# Designing a nanobody against a mycobacterial P60-like protein

The target is a putative secreted P60-like protein from Mycobacterium.

Target sequence: MAHGPGVALAKLRLPSPSGRAGIAVHAALSRLGRPYVWGATGPNQFDCSGLVQWAYAQAGVHLDRTTYQQINEGIPVPRSQVRPGDLVFPHPGHVQLAIGNNLVVEAPHAGASVRVSSLGNNVQIRRPLSGR

Starting nanobody, numbered sequentially like the target: QVQLVESGGGSVQPGESLRLSCQASGRIEDLISVAWYRQAPGKQRELVARILVFGDKNYGDSAWGRFTISRDNTRNTVYLQMTSLNVEDTAVYYCNGAKIGPYPVPSLVSYWGRGTQVTVSS

Computed backbone of the complex, before any changes:
């Protein structure tokens, strides 16, 4: 018998990598409309790498602070295999979070807010959680 | 469950205009994206236009310069204004909506309407 309702034992276990990616995606999307601020790491203001770091922190996953460190996280993934939760780098100084359907969420630059954008064609992609 | 209902299709002559509507059963601003796709006989379904939750728009090659997507949150409706229609625009037009899945599922969930026929013939 499962402990408590059928999901009670799951509450006591650490989320799977896809479950952690889902938590990060949900966290980032909860911040839509929050302002971009250089150097900010949340919960109400973000720069690009700060949003990604904060989102994964909600899932108990520590990512490094800067995009230049984050581009080396996890494993490289070809664009054709992108999944929600993957880190997307349109260039080395910018990071976005994949959310599926060829979409990303990002804190793009000063003067803008956290927003949903299209996944670019020429991007580097990293999957921070290796298991599945 | 989101239901999407297309309307506004019909038969027109080349050069004429049509406005398609996609009405959502829930709040349309809760969708990450709303898009129009089309499928002509014997062809694959292709993106026509997409509007993202913050208003950014993407257009497929088929819509180039002739079609405009817009959203009216108070009516829970997304519109596709089509102008300068030609015979190649004859297709079934489908509304697609995408929403974040239930927490903590990482995938978006897609919802499709049943489609509305657009026929352009002289």
């Amino acid at each position: 018998m499962a402990h408590g309702p059928g999901v009670a034992l799951a509450k006591l276990r650490l989320p799977s990598p896809s479950g952690r990616a889902g938590i990060a995606v949900h966290a980032a999307l909860s911040r839509l409309g929050r302002p971009y601020v250089w150097g900010a790491t949340g919960p109400n203001q973000f720069d690009c790498s700060g949003l990604v770091q904060w989102a994964y922190a909600q899932a108990g996953v520590h990512l490094d602070r800067t995009t230049y460190q984050q581009i080396n996280e996890g494993i490289p993934v070809p664009r054709s295999q992108v999944r929600p939760g993957d880190l997307v780098f349109p260039h080395p100084g910018h990071v976005q979070l994949a959310i599926g359907n060829n979409l990303v969420v990002e804190a793009p630059h000063a003067g803008a807010s956290v927003r949903v954008s299209s996944l670019g064609n020429n991007v580097q992609i990293r999957r921070p959680l290796s298991g599945r | 469950q989101v239901q999407l209902v297309e309307s506004g299709g019909g038969s027109v002559q080349p050069g004429e205009s049509l406005r398609l509507s996609c009405q959502a059963s829930g709040r349309i601003e809760d969708l990450i994206s709303v898009a129009w796709y089309r499928q002509a006989p014997g062809k694959q379904r292709e993106l026509v236009a997409r509007i993202l939750v913050f208003g950014d728009k993407n257009y497929g090659d088929s819509a180039w310069g002739r079609f405009t997507i817009s959203r009216d949150n108070t009516r829970n409706t997304v519109y596709l204004q089509m102008t300068s229609l030609n015979v190649e625009d004859t297709a079934v037009y489908y509304c697609n909506g995408a929403k974040i899945g239930p927490y903590p599922v990482p995938s978006l969930v897609s919802y499709w309407g049943r489609g509305t026929q657009v026929t352009v013939s002289s």

All structures and outcomes here are computed predictions, not experimental measurements.

## The CDR2 and CDR3 loops

How does Asn58→Leu + Gly101→Thr + Pro106→Leu + Leu108→Trp bind compared with the starting nanobody, our first baseline? Binder Asn58 and the Gly101 backbone hydrogen-bond to target Ser118 and His26, respectively. Pro106 rests on target Gly22 and Pro84, and Leu108 on target Asn101.

Result: It is predicted to bind far more weakly. No reliable pose emerges to show why.

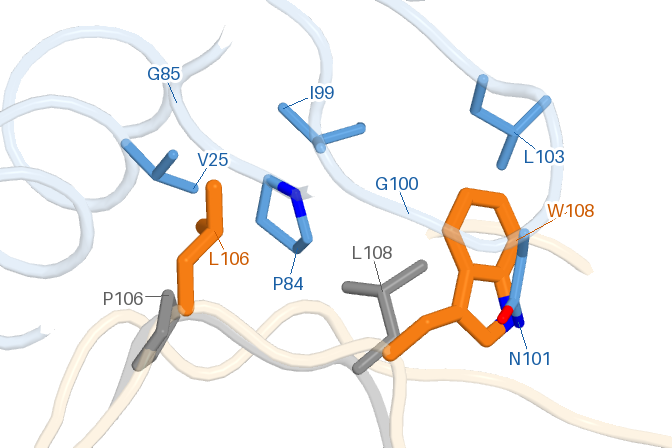
Leu108→Trp and Pro106→Leu overlaid on the baseline pose near target Pro84 and Asn101, with old side chains gray, new ones orange and target residues blue. These views use one predicted model apiece and draw its polar contacts as dashes; only those that persist from model to model count as bonds in the text.

Which way does Leu52→Phe + Tyr103→Arg move binding? Binder Leu52 lies against target strand residues Leu103, Val116 and Ser117, and binder Tyr103 against target Ile23 and His26.

Result: Sharply downward, in the prediction. The binder cannot be placed with confidence, and either replacement could be responsible.

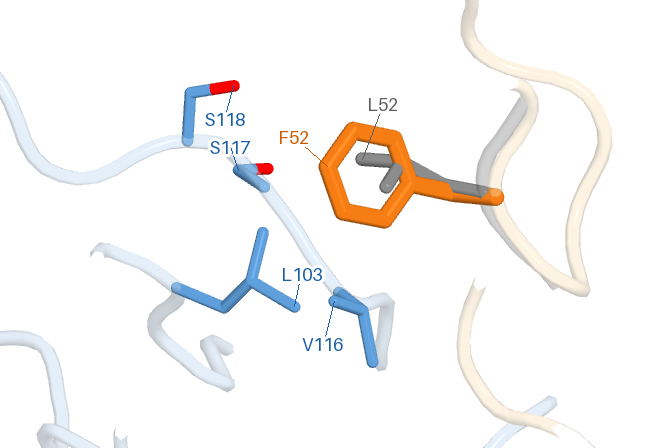
Leu52→Phe overlaid near target Leu103 and Val116.

After Gly101→Tyr + Tyr103→His, how well does the nanobody bind? Both original CDR3 residues contact target His26.

Result: Probably far less well, with no dependable pose predicted. Glycine may permit a loop shape that larger residues resist.

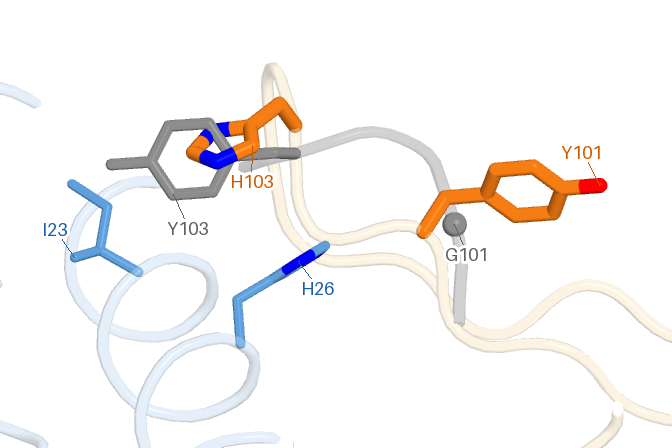
Gly101→Tyr and Tyr103→His overlaid near target Ile23 and His26.

Is the effect of Leu52→Phe + Asn58→Ser + Gly101→Glu + Ser110→Glu positive, negative or null? Binder Leu52 and Asn58 meet the target's strands, Gly101 bonds to its His26, and Ser110 grazes its Asn101.

Result: The computed effect is strongly negative, and the pose uncertain. Losing binder Gly101 is again a possible cause.

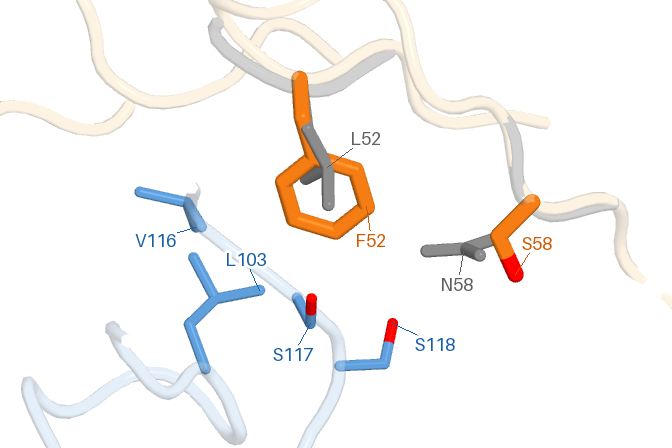
Leu52→Phe and Asn58→Ser overlaid near target Val116 and Ser118.

How does Leu52→Tyr + Ile100→Met + Ser107→Pro + Leu108→Ile compare with the baseline? Binder Leu52 covers the target's strands, Ile100 its His26 and Leu29, and Leu108 its Asn101, while Ser107 skims its Pro84.

Result: It is expected to bind much more weakly. Proline could distort CDR3, but there is no trustworthy pose to check.

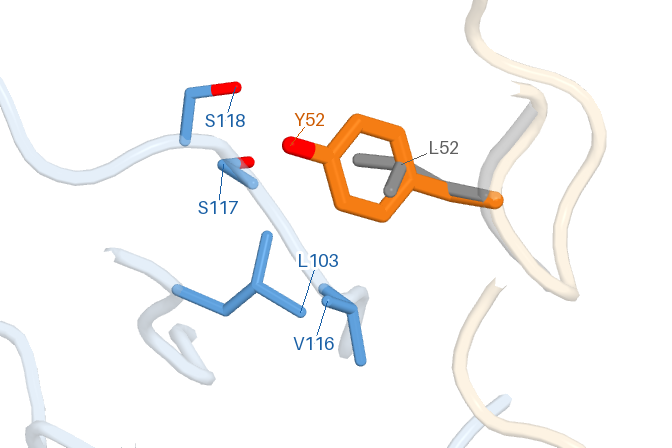
Leu52→Tyr overlaid near target Leu103 and Val116.

## The target's strands and Asn101 loop

In which direction does Leu52→Phe + Val53→Asn + Ser110→Leu take binding? Binder Leu52 and Val53 share target Val116, while Ser110 only brushes target Asn101.

Result: Predicted binding rises greatly, and this variant becomes the baseline.

In a shifted pose, Phe52 spans target Leu103, Val116, Ser117 and Ser118. Leu110 settles against target Asn101, and Asn53 has no lasting contact. The binder's framework Tyr37 gains hydrogen bonds to target Asn101 and Asn102. These gains apparently outweigh the contacts lost from binder Phe54, Asn58 and Ile100: packing with target Leu32, a hydrogen bond to Ser118 and packing with His26, respectively. A broad ring may suit the strands, though earlier variants show that Phe52 guarantees nothing.

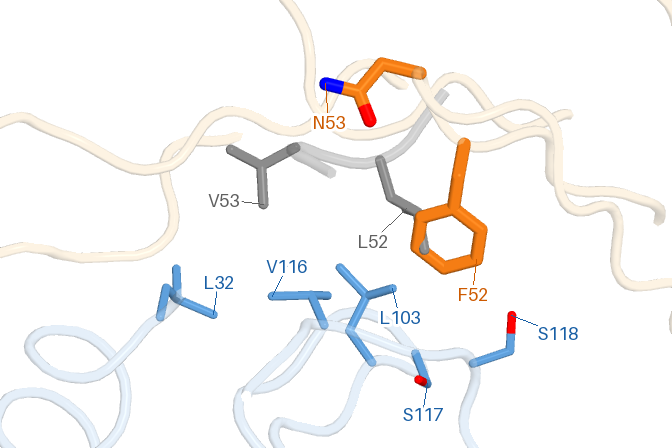
Leu52→Phe and Val53→Asn near target Leu103, Val116 and Ser118.

How well does the nanobody bind after Val105→Asn + Leu110→Thr? Binder Val105 leans on target His26, and Leu110 on target Asn101.

Result: Probably much less well, as no convincing pose is predicted. Both replacements are more polar and may sacrifice useful packing.

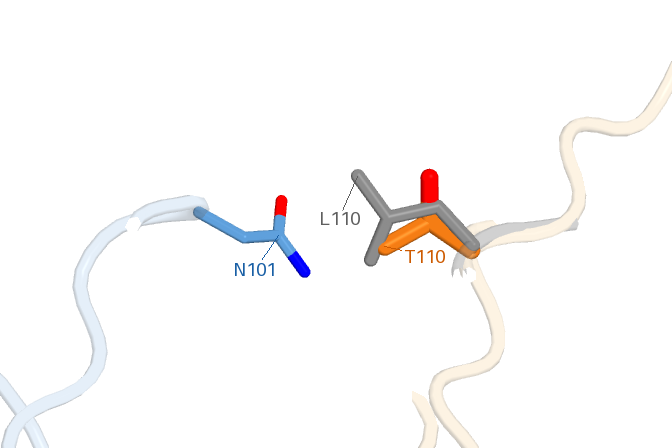
Leu110→Thr overlaid near target Asn101.

## Around the target's His26 helix

What effect does Ser33→Arg + Ala98→Leu + Ser107→Asn have on affinity? Binder Ser33 has no stable partner. Ala98 lightly touches target Asn101 and Leu103, and Ser107 target His26 and Leu29.

Result: A strongly negative one is predicted. All three side chains grow, so crowding is plausible, but the pose is unresolved.

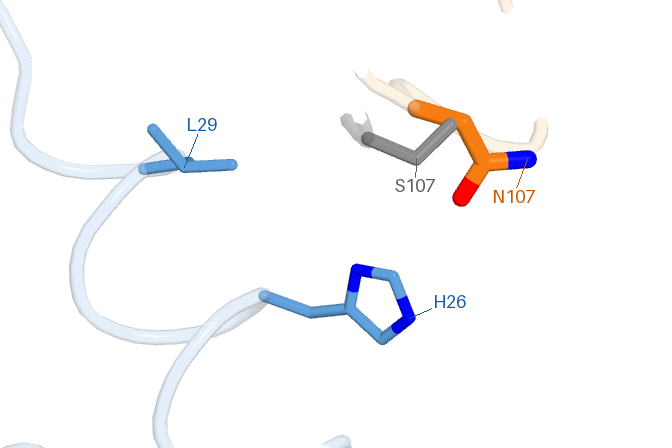
Ser107→Asn overlaid near target His26 and Leu29.

How does Tyr103→Phe + Pro106→Asp + Ser107→Glu + Leu108→Phe bind relative to the baseline? Binder Pro106 bonds through its backbone to target His26 and meets Leu29 and Ser30, on a helix that Tyr103 and Ser107 merely graze. Leu108 nestles against target Ile99, Gly100 and Leu103.

Result: Modelled binding is far weaker, with no settled pose. Two acidic side chains may be costly to bury near the target's nonpolar Leu29.

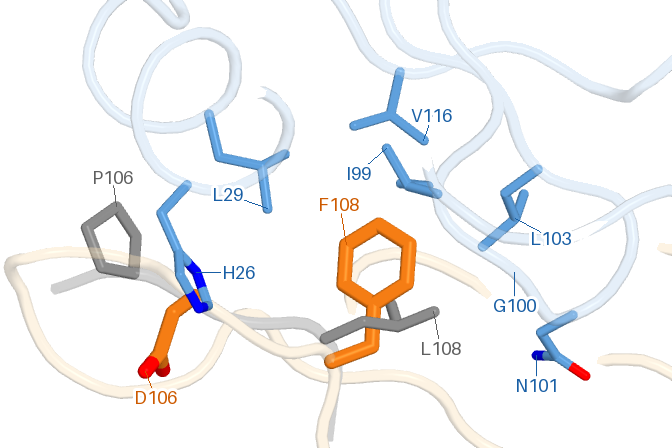
Leu108→Phe and Pro106→Asp overlaid near target His26, Leu29 and Ile99.

Which way does binding go with Arg50→Phe + Val105→Ile + Pro106→Met + Ser107→Lys? Binder Arg50 hydrogen-bonds to the target's Asn101 backbone and lies along its Leu103. The other three face the helix.

Result: Steeply downward, by prediction. Phenylalanine cannot supply arginine's hydrogen bond, which may contribute, although the pose is too uncertain to tell.

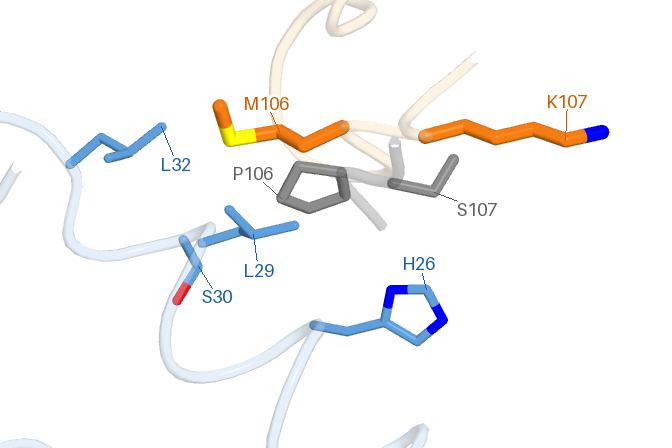
Pro106→Met and Ser107→Lys overlaid near target His26, Leu29 and Ser30.

## Across the strands and helix

After Phe54→Asn + Asn58→Ser + Tyr103→Gly + Val105→Gly, how well does the nanobody bind? Binder Phe54 and Tyr103 just reach target Val116 and Ser30, respectively. Asn58 rests on target Ser118, and Val105 on target His26.

Result: Probably better, according to the prediction, and all four replacements enter the baseline. The pose shifts and Ser58 hydrogen-bonds to target Ser118. Binder Asn54 and Gly103 have no steady partners, and Gly105 hardly meets target His26. The new bond may help, as may trimming little-used bulk.

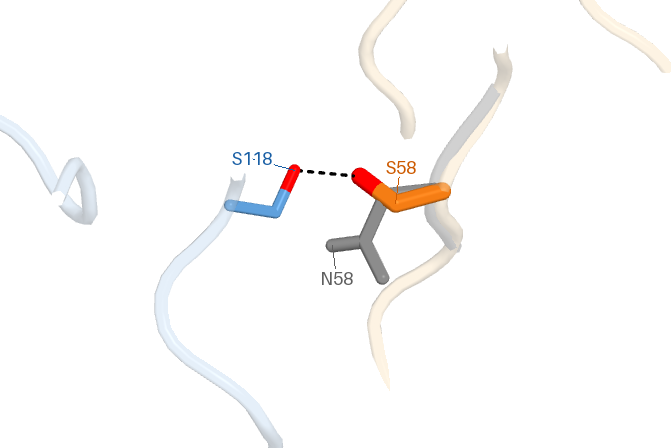
Asn58→Ser beside target Ser118, with the old binder laid onto the new pose.

Is Gly105→Leu + Leu108→Tyr positive, negative or neutral for affinity? Binder Gly105 skims target His26, while Leu108 now contacts target Leu14, Ile99 and Leu103.

Result: Strongly negative in the calculation, with no reliable pose. That aliphatic patch may fit leucine better than a larger ring with a polar tip.

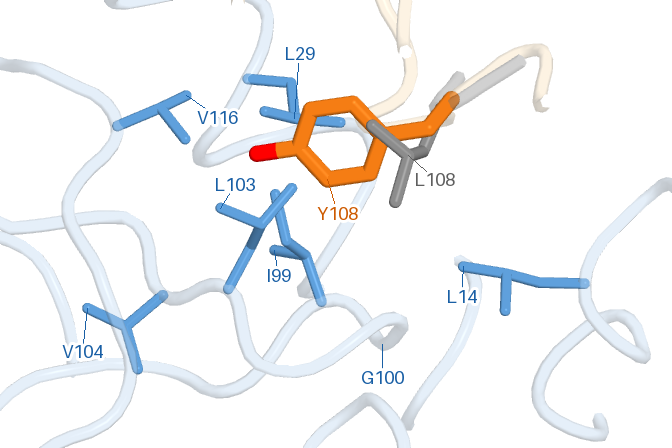
Leu108→Tyr overlaid near target Leu14, Ile99 and Leu103.

How does Arg50→Lys + Tyr59→Arg compare with the baseline? Binder Arg50 bonds to the target's Asn101 backbone, and the Tyr59 backbone to target Asn121.

Result: It is predicted to bind far more weakly, and its placement is unclear. Lysine keeps the charge, so arginine's shape may matter, but replacing Tyr59 could equally be responsible.

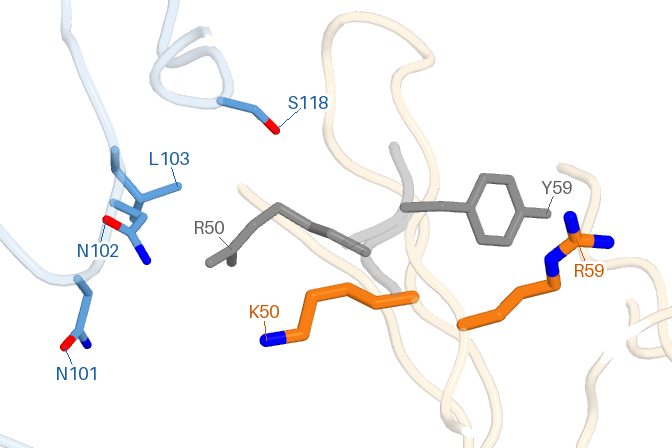
Arg50→Lys and Tyr59→Arg near target Asn101, Leu103 and Ser118.

Where does Phe52→Leu + Leu110→Ser send binding? Both restore starting residues. Binder Phe52 spans the strands, and Leu110 touches target Leu14 and Asn101.

Result: Downward, as predicted binding deteriorates. In a shifted pose, Leu52 keeps only target Ser117, Ser110 scarcely reaches target Asn101, and binder Tyr37 loses its hydrogen bonds. This suggests that one or both larger residues hold the framework against the target's loop.

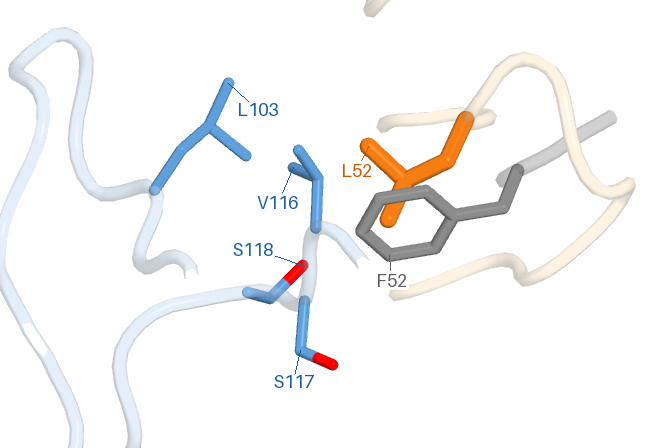
Phe52→Leu near target Leu103, Val116 and Ser117.

How well does the nanobody bind with Ile32→Tyr + Phe52→Leu + Ser58→Arg + Ser107→Ala? Binder Ile32 and Phe52 share target Val116, Ser58 bonds to target Ser118, and Ser107 brushes the helix.

Result: Much less well, the prediction suggests. The pose moves and new contacts appear: Tyr32 reaches target Leu32, Arg58 bonds to target Asn121 and the Leu119 backbone, and Ala107 meets target Val25. However, Leu52 again keeps only target Ser117, while binder Tyr37 and Leu47 lose contacts with the Asn101 loop. The additions apparently cannot repay those losses.

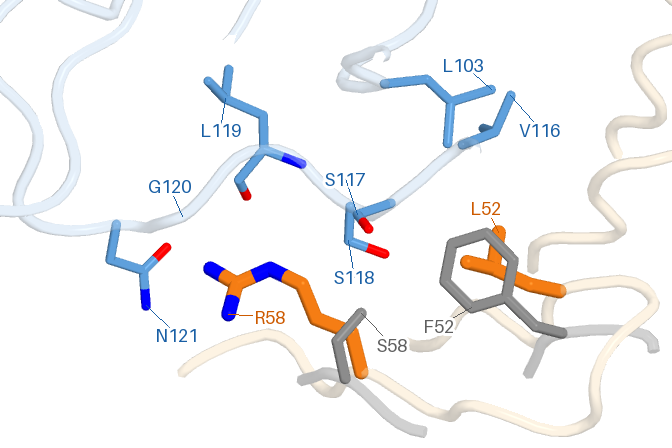
Phe52→Leu and Ser58→Arg near target Ser117, Leu119 and Asn121.

Is the effect of Gly105→Ser + Ser107→Arg positive, negative or null? Both original binder residues graze target His26, and Ser107 also target Leu29.

Result: The predicted effect is positive, and both replacements are kept. The pose shifts, and Arg107 lies against target His26 and hydrogen-bonds to it, while Ser105 remains marginal. Arginine's reach is the likelier explanation, though it is not tested alone.

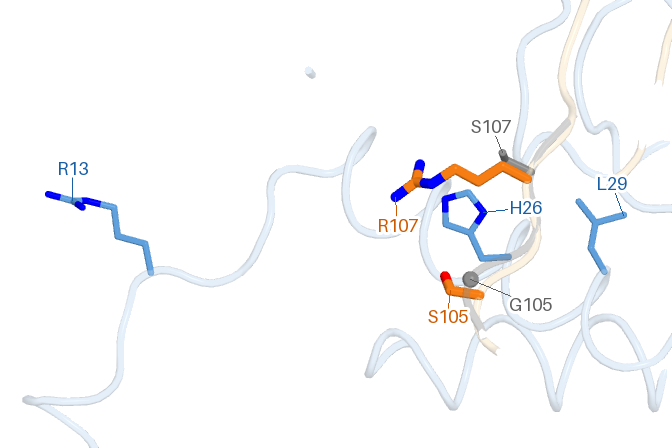
Ser107→Arg and Gly105→Ser near target Arg13, His26 and Leu29.

## The whole interface

This last variant is the best overall, predicted to bind far better than the start. It carries Leu52→Phe + Val53→Asn + Phe54→Asn + Asn58→Ser + Tyr103→Gly + Val105→Ser + Ser107→Arg + Ser110→Leu.

Final sequence: QVQLVESGGGSVQPGESLRLSCQASGRIEDLISVAWYRQAPGKQRELVARIFNNGDKSYGDSAWGRFTISRDNTRNTVYLQMTSLNVEDTAVYYCNGAKIGPGPSPRLVLYWGRGTQVTVSS

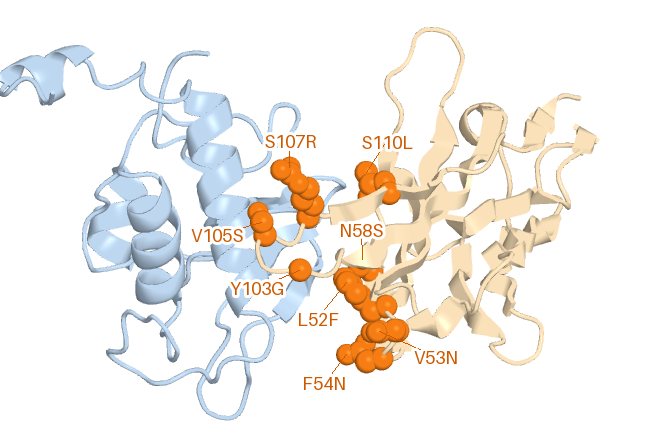
The final complex, with the target pale blue, the binder pale orange and side chains that differ from the start as orange spheres.

On the target's strands, the predictions favor nonpolar cover from binder Phe52, Ile32 and Leu108, with a small hydrogen-bonding residue at 58 facing target Ser118. At the target's Asn101 and Asn102, they favor packing from binder Leu110 and Leu47 alongside hydrogen bonds from Tyr37, Arg50 and Asn96. On the helix, they favor binder Ile100 and Pro106 against target Leu29, and a long hydrogen-bonding Arg107 at target His26. Binder Tyr59 and Asp61 add bonds to target Asn121.

The predictions discourage shrinking binder Phe52 or Leu110, putting an aromatic ring at 108, and replacing Arg50, Gly101 or Pro106, although every variant combines replacements, so each lesson is an inference. Above all, they favor preserving the strand packing and framework hydrogen bonds when adding contacts elsewhere.